The site on this target, an HTH psq-type domain-containing protein, poses a problem of mixed chemistry. Two helical stretches and their adjoining loops put charged side chains, hydrophobic patches and exposed backbone side by side. A binder has to cover the nonpolar surface while giving partners to the polar groups it shields from water.

Target sequence: MSGQRYTPEFKEEAVKLITERGYSVTDVAERLGVSQHSIYKWLKAVQPLRNNPDEHELLEAKKEILRLKSQLKQTEEERDILKKAARYFASLPE

Starting nanobody (VHH): QVQLQESGGGLVQAGGSLRLSCAASGSVDSIIRVGWYRQAPGKLRELVAAINTYGVLRYADSVKGRFTISRDNAKNTVYLQMNSLKAEDTAVYYCNAESIDDEGYNSYWGQGTQVTVSS

Co-folded model of the target and the binder:
Amino acid sequence: MSGQRYTPEFKEEAVKLITERGYSVTDVAERLGVSQHSIYKWLKAVQPLRNNPDEHELLEAKKEILRLKSQLKQTEEERDILKKAARYFASLPE
Amino acid sequence: QVQLQESGGGLVQAGGSLRLSCAASGSVDSIIRVGWYRQAPGKLRELVAAINTYGVLRYADSVKGRFTISRDNAKNTVYLQMNSLKAEDTAVYYCNAESIDDEGYNSYWGQGTQVTVSS
Repeated sequence: MSGQRYTPEFKEEAVKLITERGYSVTDVAERLGVSQHSIYKWLKAVQPLRNNPDEHELLEAKKEILRLKSQLKQTEEERDILKKAARYFASLPE
Repeated sequence: QVQLQESGGGLVQAGGSLRLSCAASGSVDSIIRVGWYRQAPGKLRELVAAINTYGVLRYADSVKGRFTISRDNAKNTVYLQMNSLKAEDTAVYYCNAESIDDEGYNSYWGQGTQVTVSS
């Protein structure tokens, strides 16, 4: 079966340790138990539009807005499912 | 393929100041982080200060308020301004650069420069 899979949220947080908090690639790889190769790949994926920073910044912001909207919708749906399940189990004879 | 040349070390009296320089050459556009590290005799190498390409700074707690890292992009040089030096700052100081390019991740080190603080 597949080995380790990392959620997009985990990858994003790992990258932020480097980009926003200034930790080295080596430190983050060691502390998180992931390879430097994985960290390098995730970092490279967030740098593709470096040559045009204004357009890059706008594009990345639009992508993030769309991602957050999708994630919010999914979270609301999961919350609603859990509310229905909790009400169902609270109504059972016990 | 990044080369680092350090300069600015030496002997200084306690309370004095030094400025270390780390000039980078070669594939400098691939550099994502430059850090200063130090190693005193019998101790492990430790981070002193670092600056990344996003402008984020880090400092060891022992040097906050006394040391300042800065970057001159036109010269591809990173500086460590060391003020209010103490005997505990005596160590070999190393410049480190991390780079990412199409071939992968690499880490480069300078030769080290001695800083000696006399009391």

Residues are numbered sequentially along each chain, not by an antibody scheme. All structures and outcomes here are computed predictions, and none comes from an assay.

At the start, the binder's Arg33, Asn52 and Arg58 hydrogen-bond to target backbone between Ile18 and Gly22. Its CDR3 spreads over the target's Val25, Tyr40 and Leu43 and forms a salt bridge with Lys44.

## Candidate 1

With methionine in place of Glu98 and tryptophan in place of Gly104, both in CDR3, the design ranks worse than the start. Glu98 accepts a hydrogen bond from the target's Val25 backbone, which methionine is poorly equipped to do, and tryptophan adds bulk near target Tyr40. No reliable pose emerges, and either substitution could be responsible.

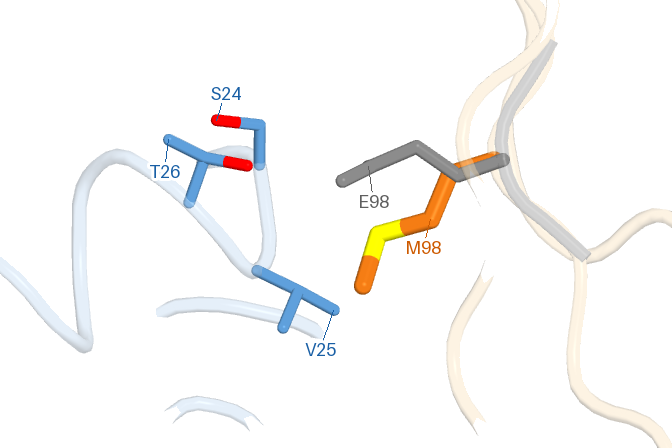
Methionine in place of Glu98, overlaid on the earlier pose by target Ser24, Val25 and Thr26, with the old side chain gray, the new orange and target residues blue. Throughout, dashed lines are the polar contacts of just the one model drawn; the text goes by what most predictions agree on, which may be fewer bonds.

## Candidate 2

Alanine in place of Asn52 and phenylalanine in place of Tyr54 make this CDR2 variant underperform in silico. Its placement is uncertain. Losing the Asn52 amide, which bonds to the target's Ile18 and Thr19 backbone, is a plausible cause, though the Tyr54 hydroxyl goes too.

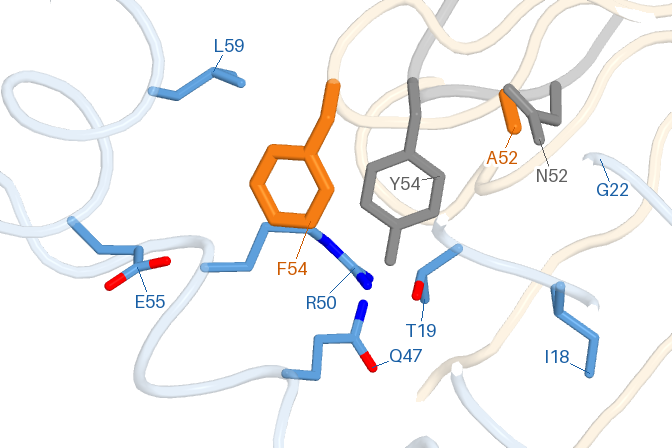
Alanine at 52 and phenylalanine at 54, with target Ile18, Thr19 and Gly22.

## Candidate 3

Valine in place of Ile32, in CDR1, lowers predicted affinity. Ile32 only grazes the target's Val25, Leu43 and Gln47, and the variant cannot be placed with confidence, so the contacts leave this unexplained.

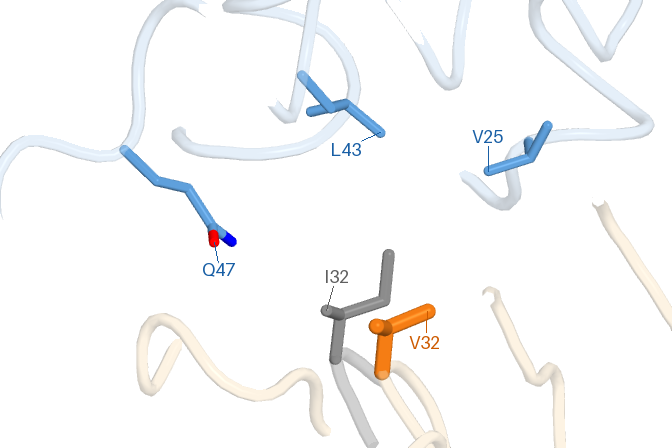
Valine in place of Ile32, with target Val25, Leu43 and Gln47.

## Candidate 4

Lysine in place of Tyr54 outperforms the start in silico and becomes the best design so far. Both side chains rest against the target's Thr19, and the binder's Asp29 loses a backbone hydrogen bond with target Arg50. A positive charge may suit nearby target Glu20, but no salt bridge appears.

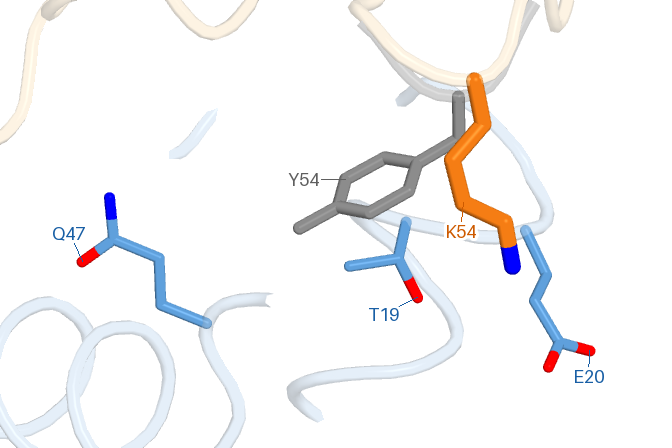
Lysine in place of Tyr54, with target Thr19, Glu20 and Gln47.

## Candidate 5

Serine in place of Arg33 and serine in place of Gly104 come out far behind in the prediction. No dependable pose is found. Serine is probably too short to keep Arg33's bond to the target's Gly22 backbone, although the lost flexibility of Gly104 could also matter.

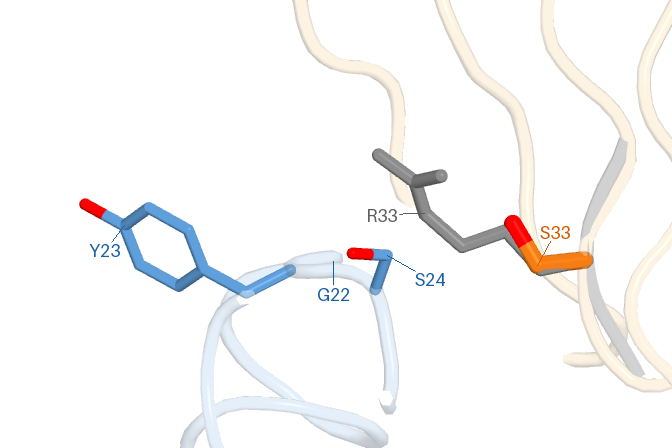
Serine in place of Arg33, overlaid on the earlier pose by target Gly22, Tyr23 and Ser24.

## Candidate 6

Tyrosine in place of Thr53, in CDR2, ranks far worse. The threonine has no lasting contact with the target, and the variant's position is unresolved. The larger ring may not fit among its present neighbors.

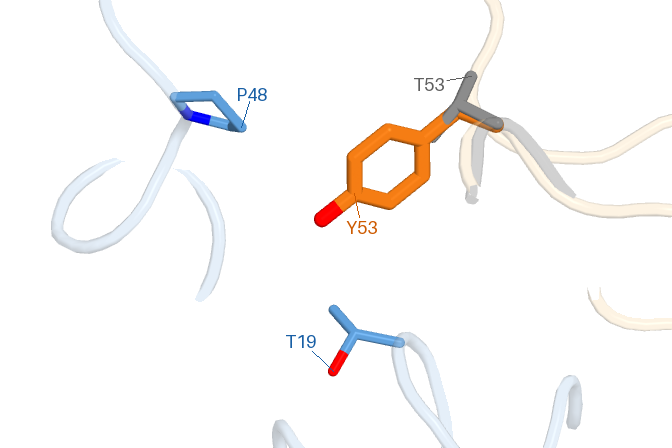
Tyrosine in place of Thr53, overlaid on the earlier pose by target Thr19 and Pro48.

## Candidate 7

Glutamate in place of Asp29, in CDR1, leaves predicted affinity about level. The longer acid just brushes the target's Arg50, forming no salt bridge, and is not kept.

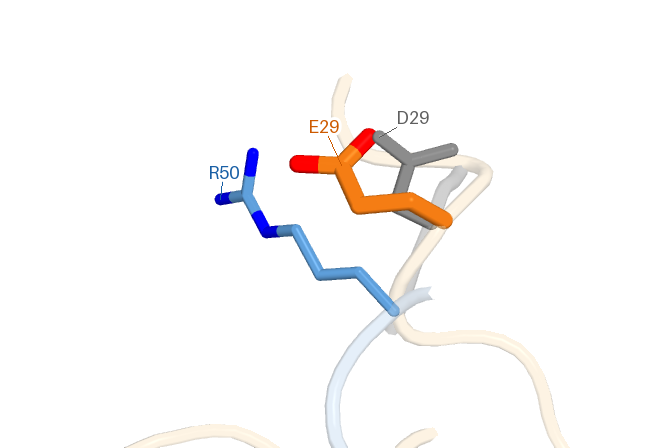
Glutamate in place of Asp29, with target Arg50.

## Candidate 8

Histidine in place of Arg33 and tyrosine in place of Thr53 come out ahead in the prediction, and both are carried forward. His33 keeps the bond to the target's Gly22 backbone and the contact with Ser24, but gives up Tyr23. Tyr53 lies against target Thr19 and Gln47, hydrogen-bonding to the latter. The binder's Glu98 gains bonds to the backbone and side chain of target Thr26.

Histidine is the only difference from candidate 6, so it is what makes this tyrosine workable, perhaps by letting the binder seat differently. Its value without the tyrosine is untested.

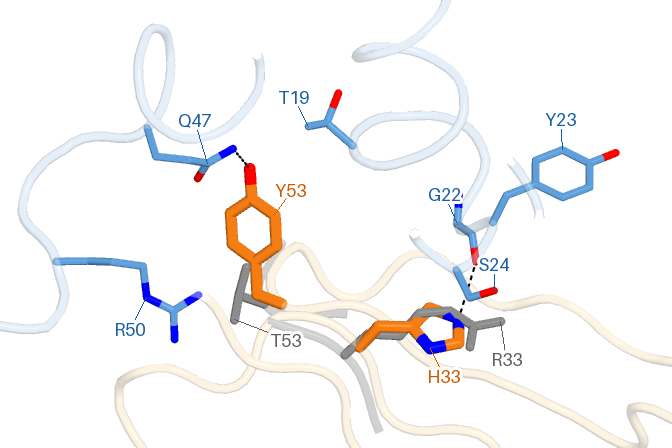
Histidine at 33 and tyrosine at 53, with target Thr19, Gly22, Ser24 and Gln47.

## Candidate 9

With arginine in place of His33 and phenylalanine in place of Tyr53, predicted affinity falls. Arginine regains the target's Tyr23, but phenylalanine, lacking a hydroxyl, keeps Thr19 and loses Gln47. The binder's Glu98 also releases target Thr26. The lost hydrogen bonds may outweigh the recovered contact.

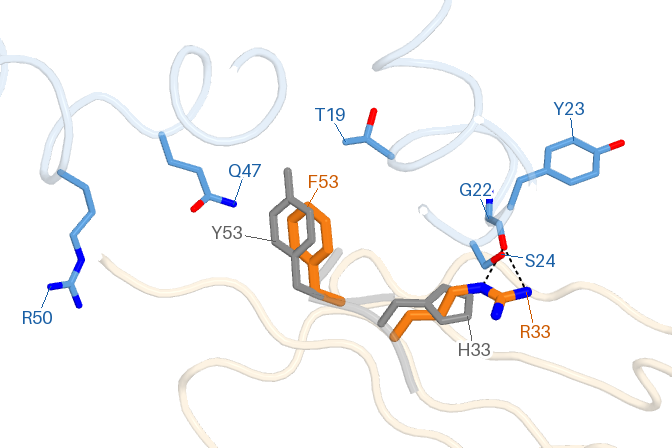
Arginine at 33 and phenylalanine at 53, with target Thr19, Tyr23 and Gln47.

## Candidate 10

Asparagine in place of Ser107, in CDR3, ranks about the same and is set aside. It adds a hydrogen bond to the target's Thr26, which may do little more than replace one with water.

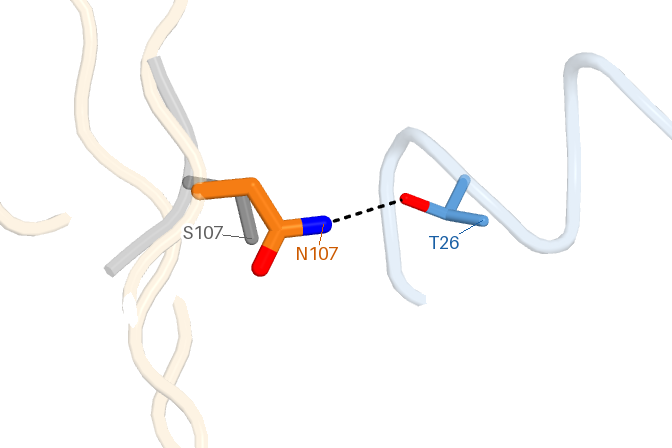
Asparagine in place of Ser107, with target Thr26.

## Candidate 11

Isoleucine in place of Val56, in CDR2, is on a par by the score. Both cover the target's Glu20, Arg21 and Gly22, so the extra carbon reaches no new residue. Valine stays.

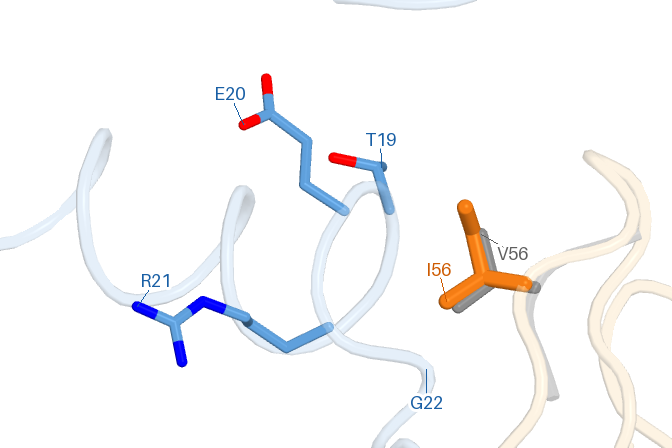
Isoleucine in place of Val56, with target Glu20, Arg21 and Gly22.

## Candidate 12

Arginine in place of Asn52 and serine in place of Tyr53 are far inferior by the score. The prediction settles on no clear arrangement. Arginine may be too long for the amide's spot against the target's Ile18 and Thr19 backbone, and serine too short to reach Gln47.

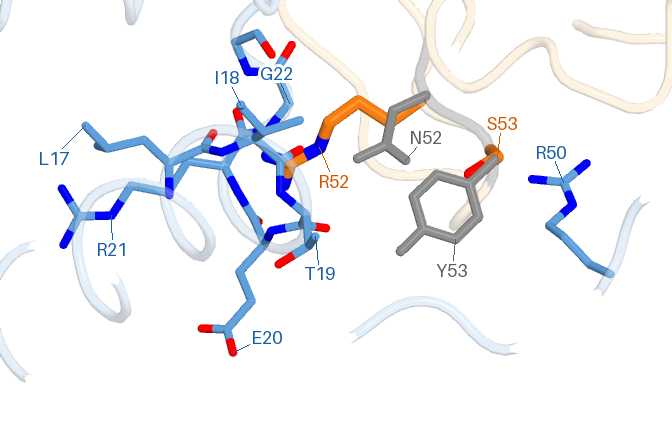
Arginine at 52 and serine at 53, overlaid on the earlier pose by target Ile18, Thr19 and Gly22.

## Candidate 13

With phenylalanine in place of Glu103 and glutamine in place of Tyr105, predicted affinity rises, and both CDR3 substitutions join the best design so far. Neither new residue holds a stable target contact, whereas Tyr105 touched the target's Val25, Gln36 and Tyr40 and bonded to Thr26, and Glu103 skimmed Tyr40.

The binder shifts. Its Ile100 and Asp101 leave target Tyr40, Ile100 meets target Lys44 and Gln47, and Asp102 nestles against that lysine. The benefit seems indirect, through a reseated loop, and cannot be assigned to either substitution.

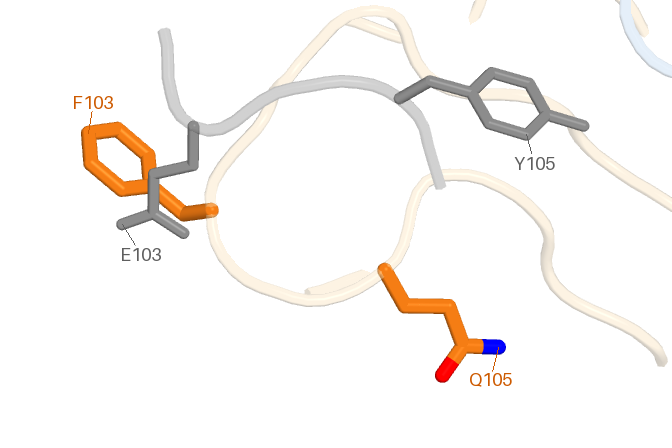
Phenylalanine at 103 and glutamine at 105, with the old binder overlaid on the new pose and no target residue near enough to draw.

## Candidate 14

Phenylalanine in place of Lys54 and methionine in place of Ser99 underperform by a wide margin in silico. Phe54 keeps the target's Thr19 and adds Pro48 and Leu49, while Met99, like the serine, hardly meets target Tyr40. The pose moves, parting binder Asn52 from target Gly22, Tyr53 from Thr19, and Ile100 from Gln47. New hydrophobic contact apparently fails to repay that disruption.

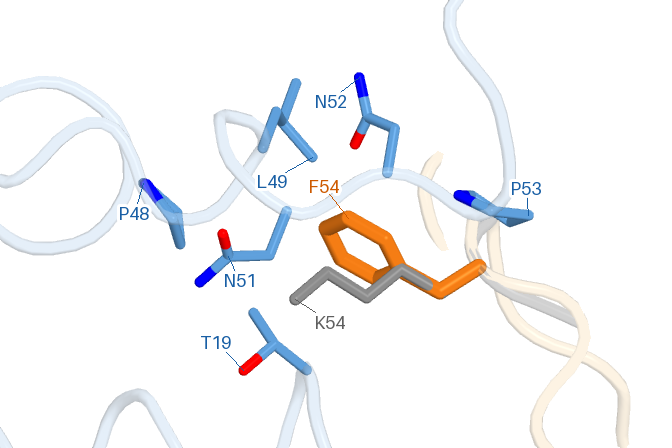
Phenylalanine in place of Lys54 by target Thr19, Pro48 and Leu49, with the old binder overlaid on the new pose.

## Candidate 15

Glutamate in place of Asp29 and aspartate in place of Gly55 make no real difference to the ranking. Neither position engages the target consistently, before or after, and neither substitution is kept.

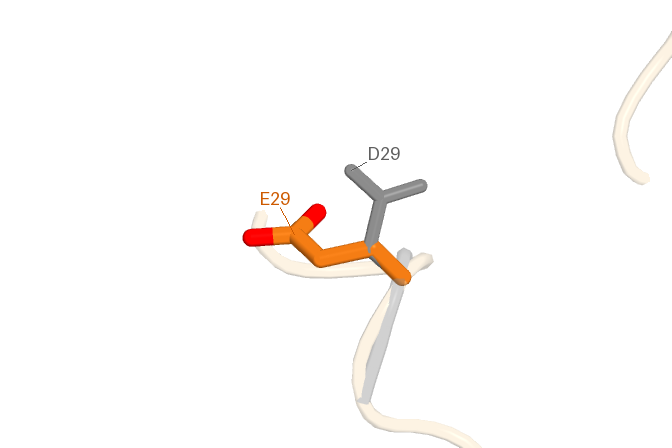
Glutamate in place of Asp29, with the old binder overlaid on the new pose and no target residue in range.

## Candidate 16

Glutamate in place of Asp29 and asparagine in place of Arg58 come out even in the prediction and are not adopted. Position 29 stays clear of the target. In CDR2, Asn58 keeps the bond to the target's Arg21 backbone and adds one to Gly22, but loses contact with Tyr23. Removing a positive charge beside target Arg21 may help offset that loss.

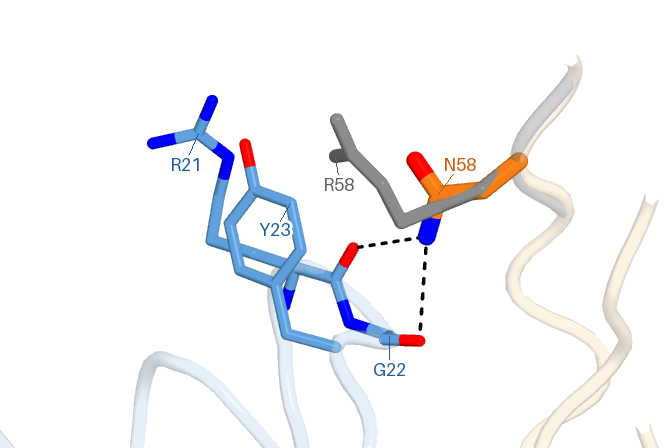
Asparagine in place of Arg58 by target Arg21, Gly22 and Tyr23, with the old binder overlaid on the new pose.

## Candidate 17

Arginine in place of His33 and tryptophan in place of Tyr53 lower predicted affinity sharply. Arginine again reaches the target's Tyr23, while tryptophan touches Gln47 without bonding and loses Thr19. The binder's Asn52 and Val56 leave target Gly22, and Glu98 loses its bond to the target's Thr26 backbone, suggesting a poorer fit across the site.

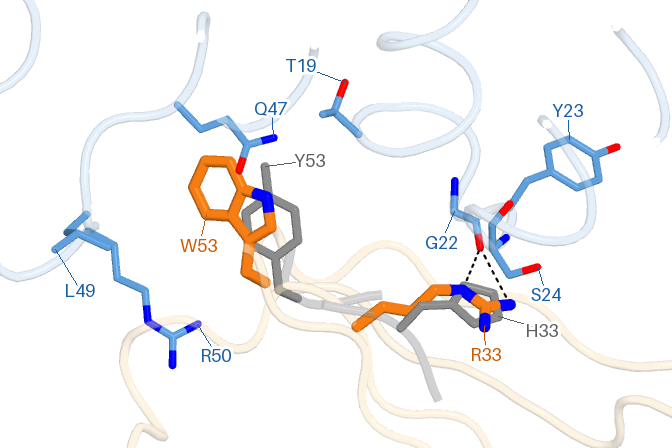
Arginine at 33 and tryptophan at 53, with target Thr19, Gly22, Tyr23 and Gln47.

## Candidate 18

With glutamate in place of Lys54 and isoleucine in place of Arg58, the design ranks far worse. There is no trustworthy pose to inspect. Isoleucine's side chain cannot bond to the target's Arg21 backbone, and glutamate may repel target Glu20, but the two effects are not separated.

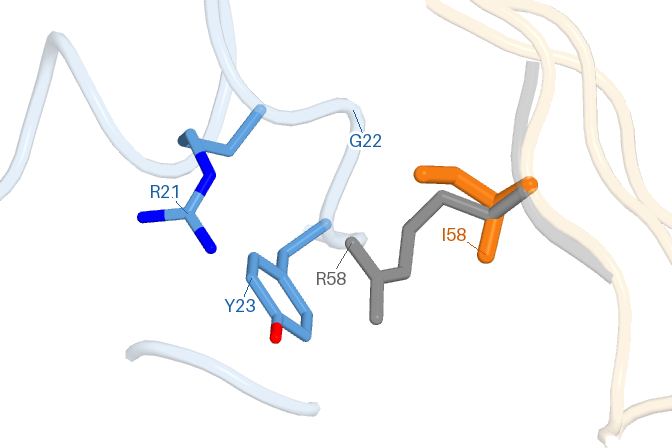
Isoleucine in place of Arg58, overlaid on the earlier pose by target Arg21, Gly22 and Tyr23.

## Candidate 19

Asparagine in place of Arg58, alone, performs about equally in silico, so arginine stays. Asn58 again bonds to the target's Arg21 and Gly22 backbone, while the binder's Asp102 loses its close packing with target Lys44. Backbone bonding appears to matter more at 58 than charge.

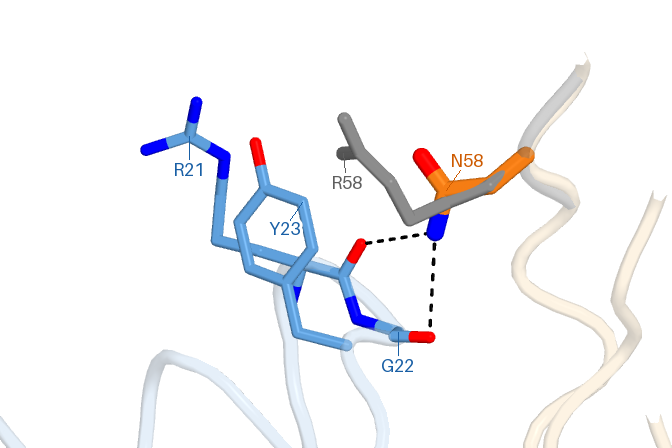
Asparagine in place of Arg58 by target Arg21, Gly22 and Tyr23, with the old binder overlaid on the new pose.

## What the target wants

The best design overall is candidate 13, carrying His33, Tyr53, Lys54, Phe103 and Gln105. It ranks far better than the start, with moderate confidence in its predicted interface.

Final sequence: QVQLQESGGGLVQAGGSLRLSCAASGSVDSIIHVGWYRQAPGKLRELVAAINYKGVLRYADSVKGRFTISRDNAKNTVYLQMNSLKAEDTAVYYCNAESIDDFGQNSYWGQGTQVTVSS

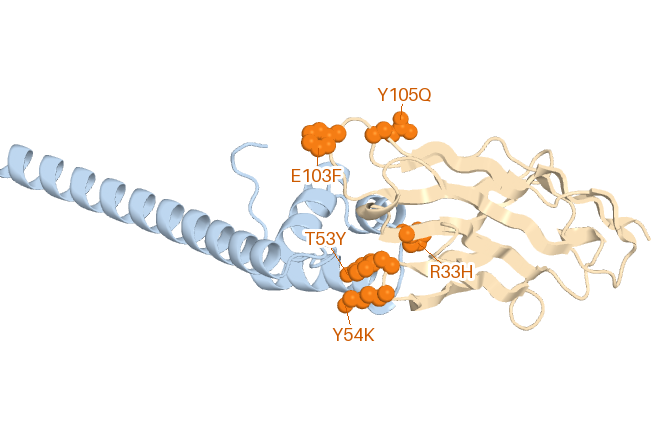
The final complex, with the target pale blue, the binder pale orange and side chains that differ from the start as orange spheres.

The predictions favor polar side chains that meet the target's backbone from Ile18 to Thr26: histidine at binder position 33, asparagine at 52, arginine or asparagine at 58, and glutamate at 98. Tyrosine at 53 bridges target Thr19 and Gln47, and is favored when paired with His33. Lysine suits 54, and valine or isoleucine suits 56. In the reseated CDR3, Ile100 supplies a hydrophobic surface for target Leu43, Lys44 and Gln47, Asp102 pairs with the lysine, and Asn106 holds target Tyr40.

The predictions disfavor shortening Ile32 and combining Arg33 with an aromatic residue at 53. Designs that replace a backbone-bonding side chain with a nonpolar one also fall behind, as do those with phenylalanine or glutamate at 54, though always alongside a second substitution. The changes tried at 29, 55 and 107 bring no predicted gain.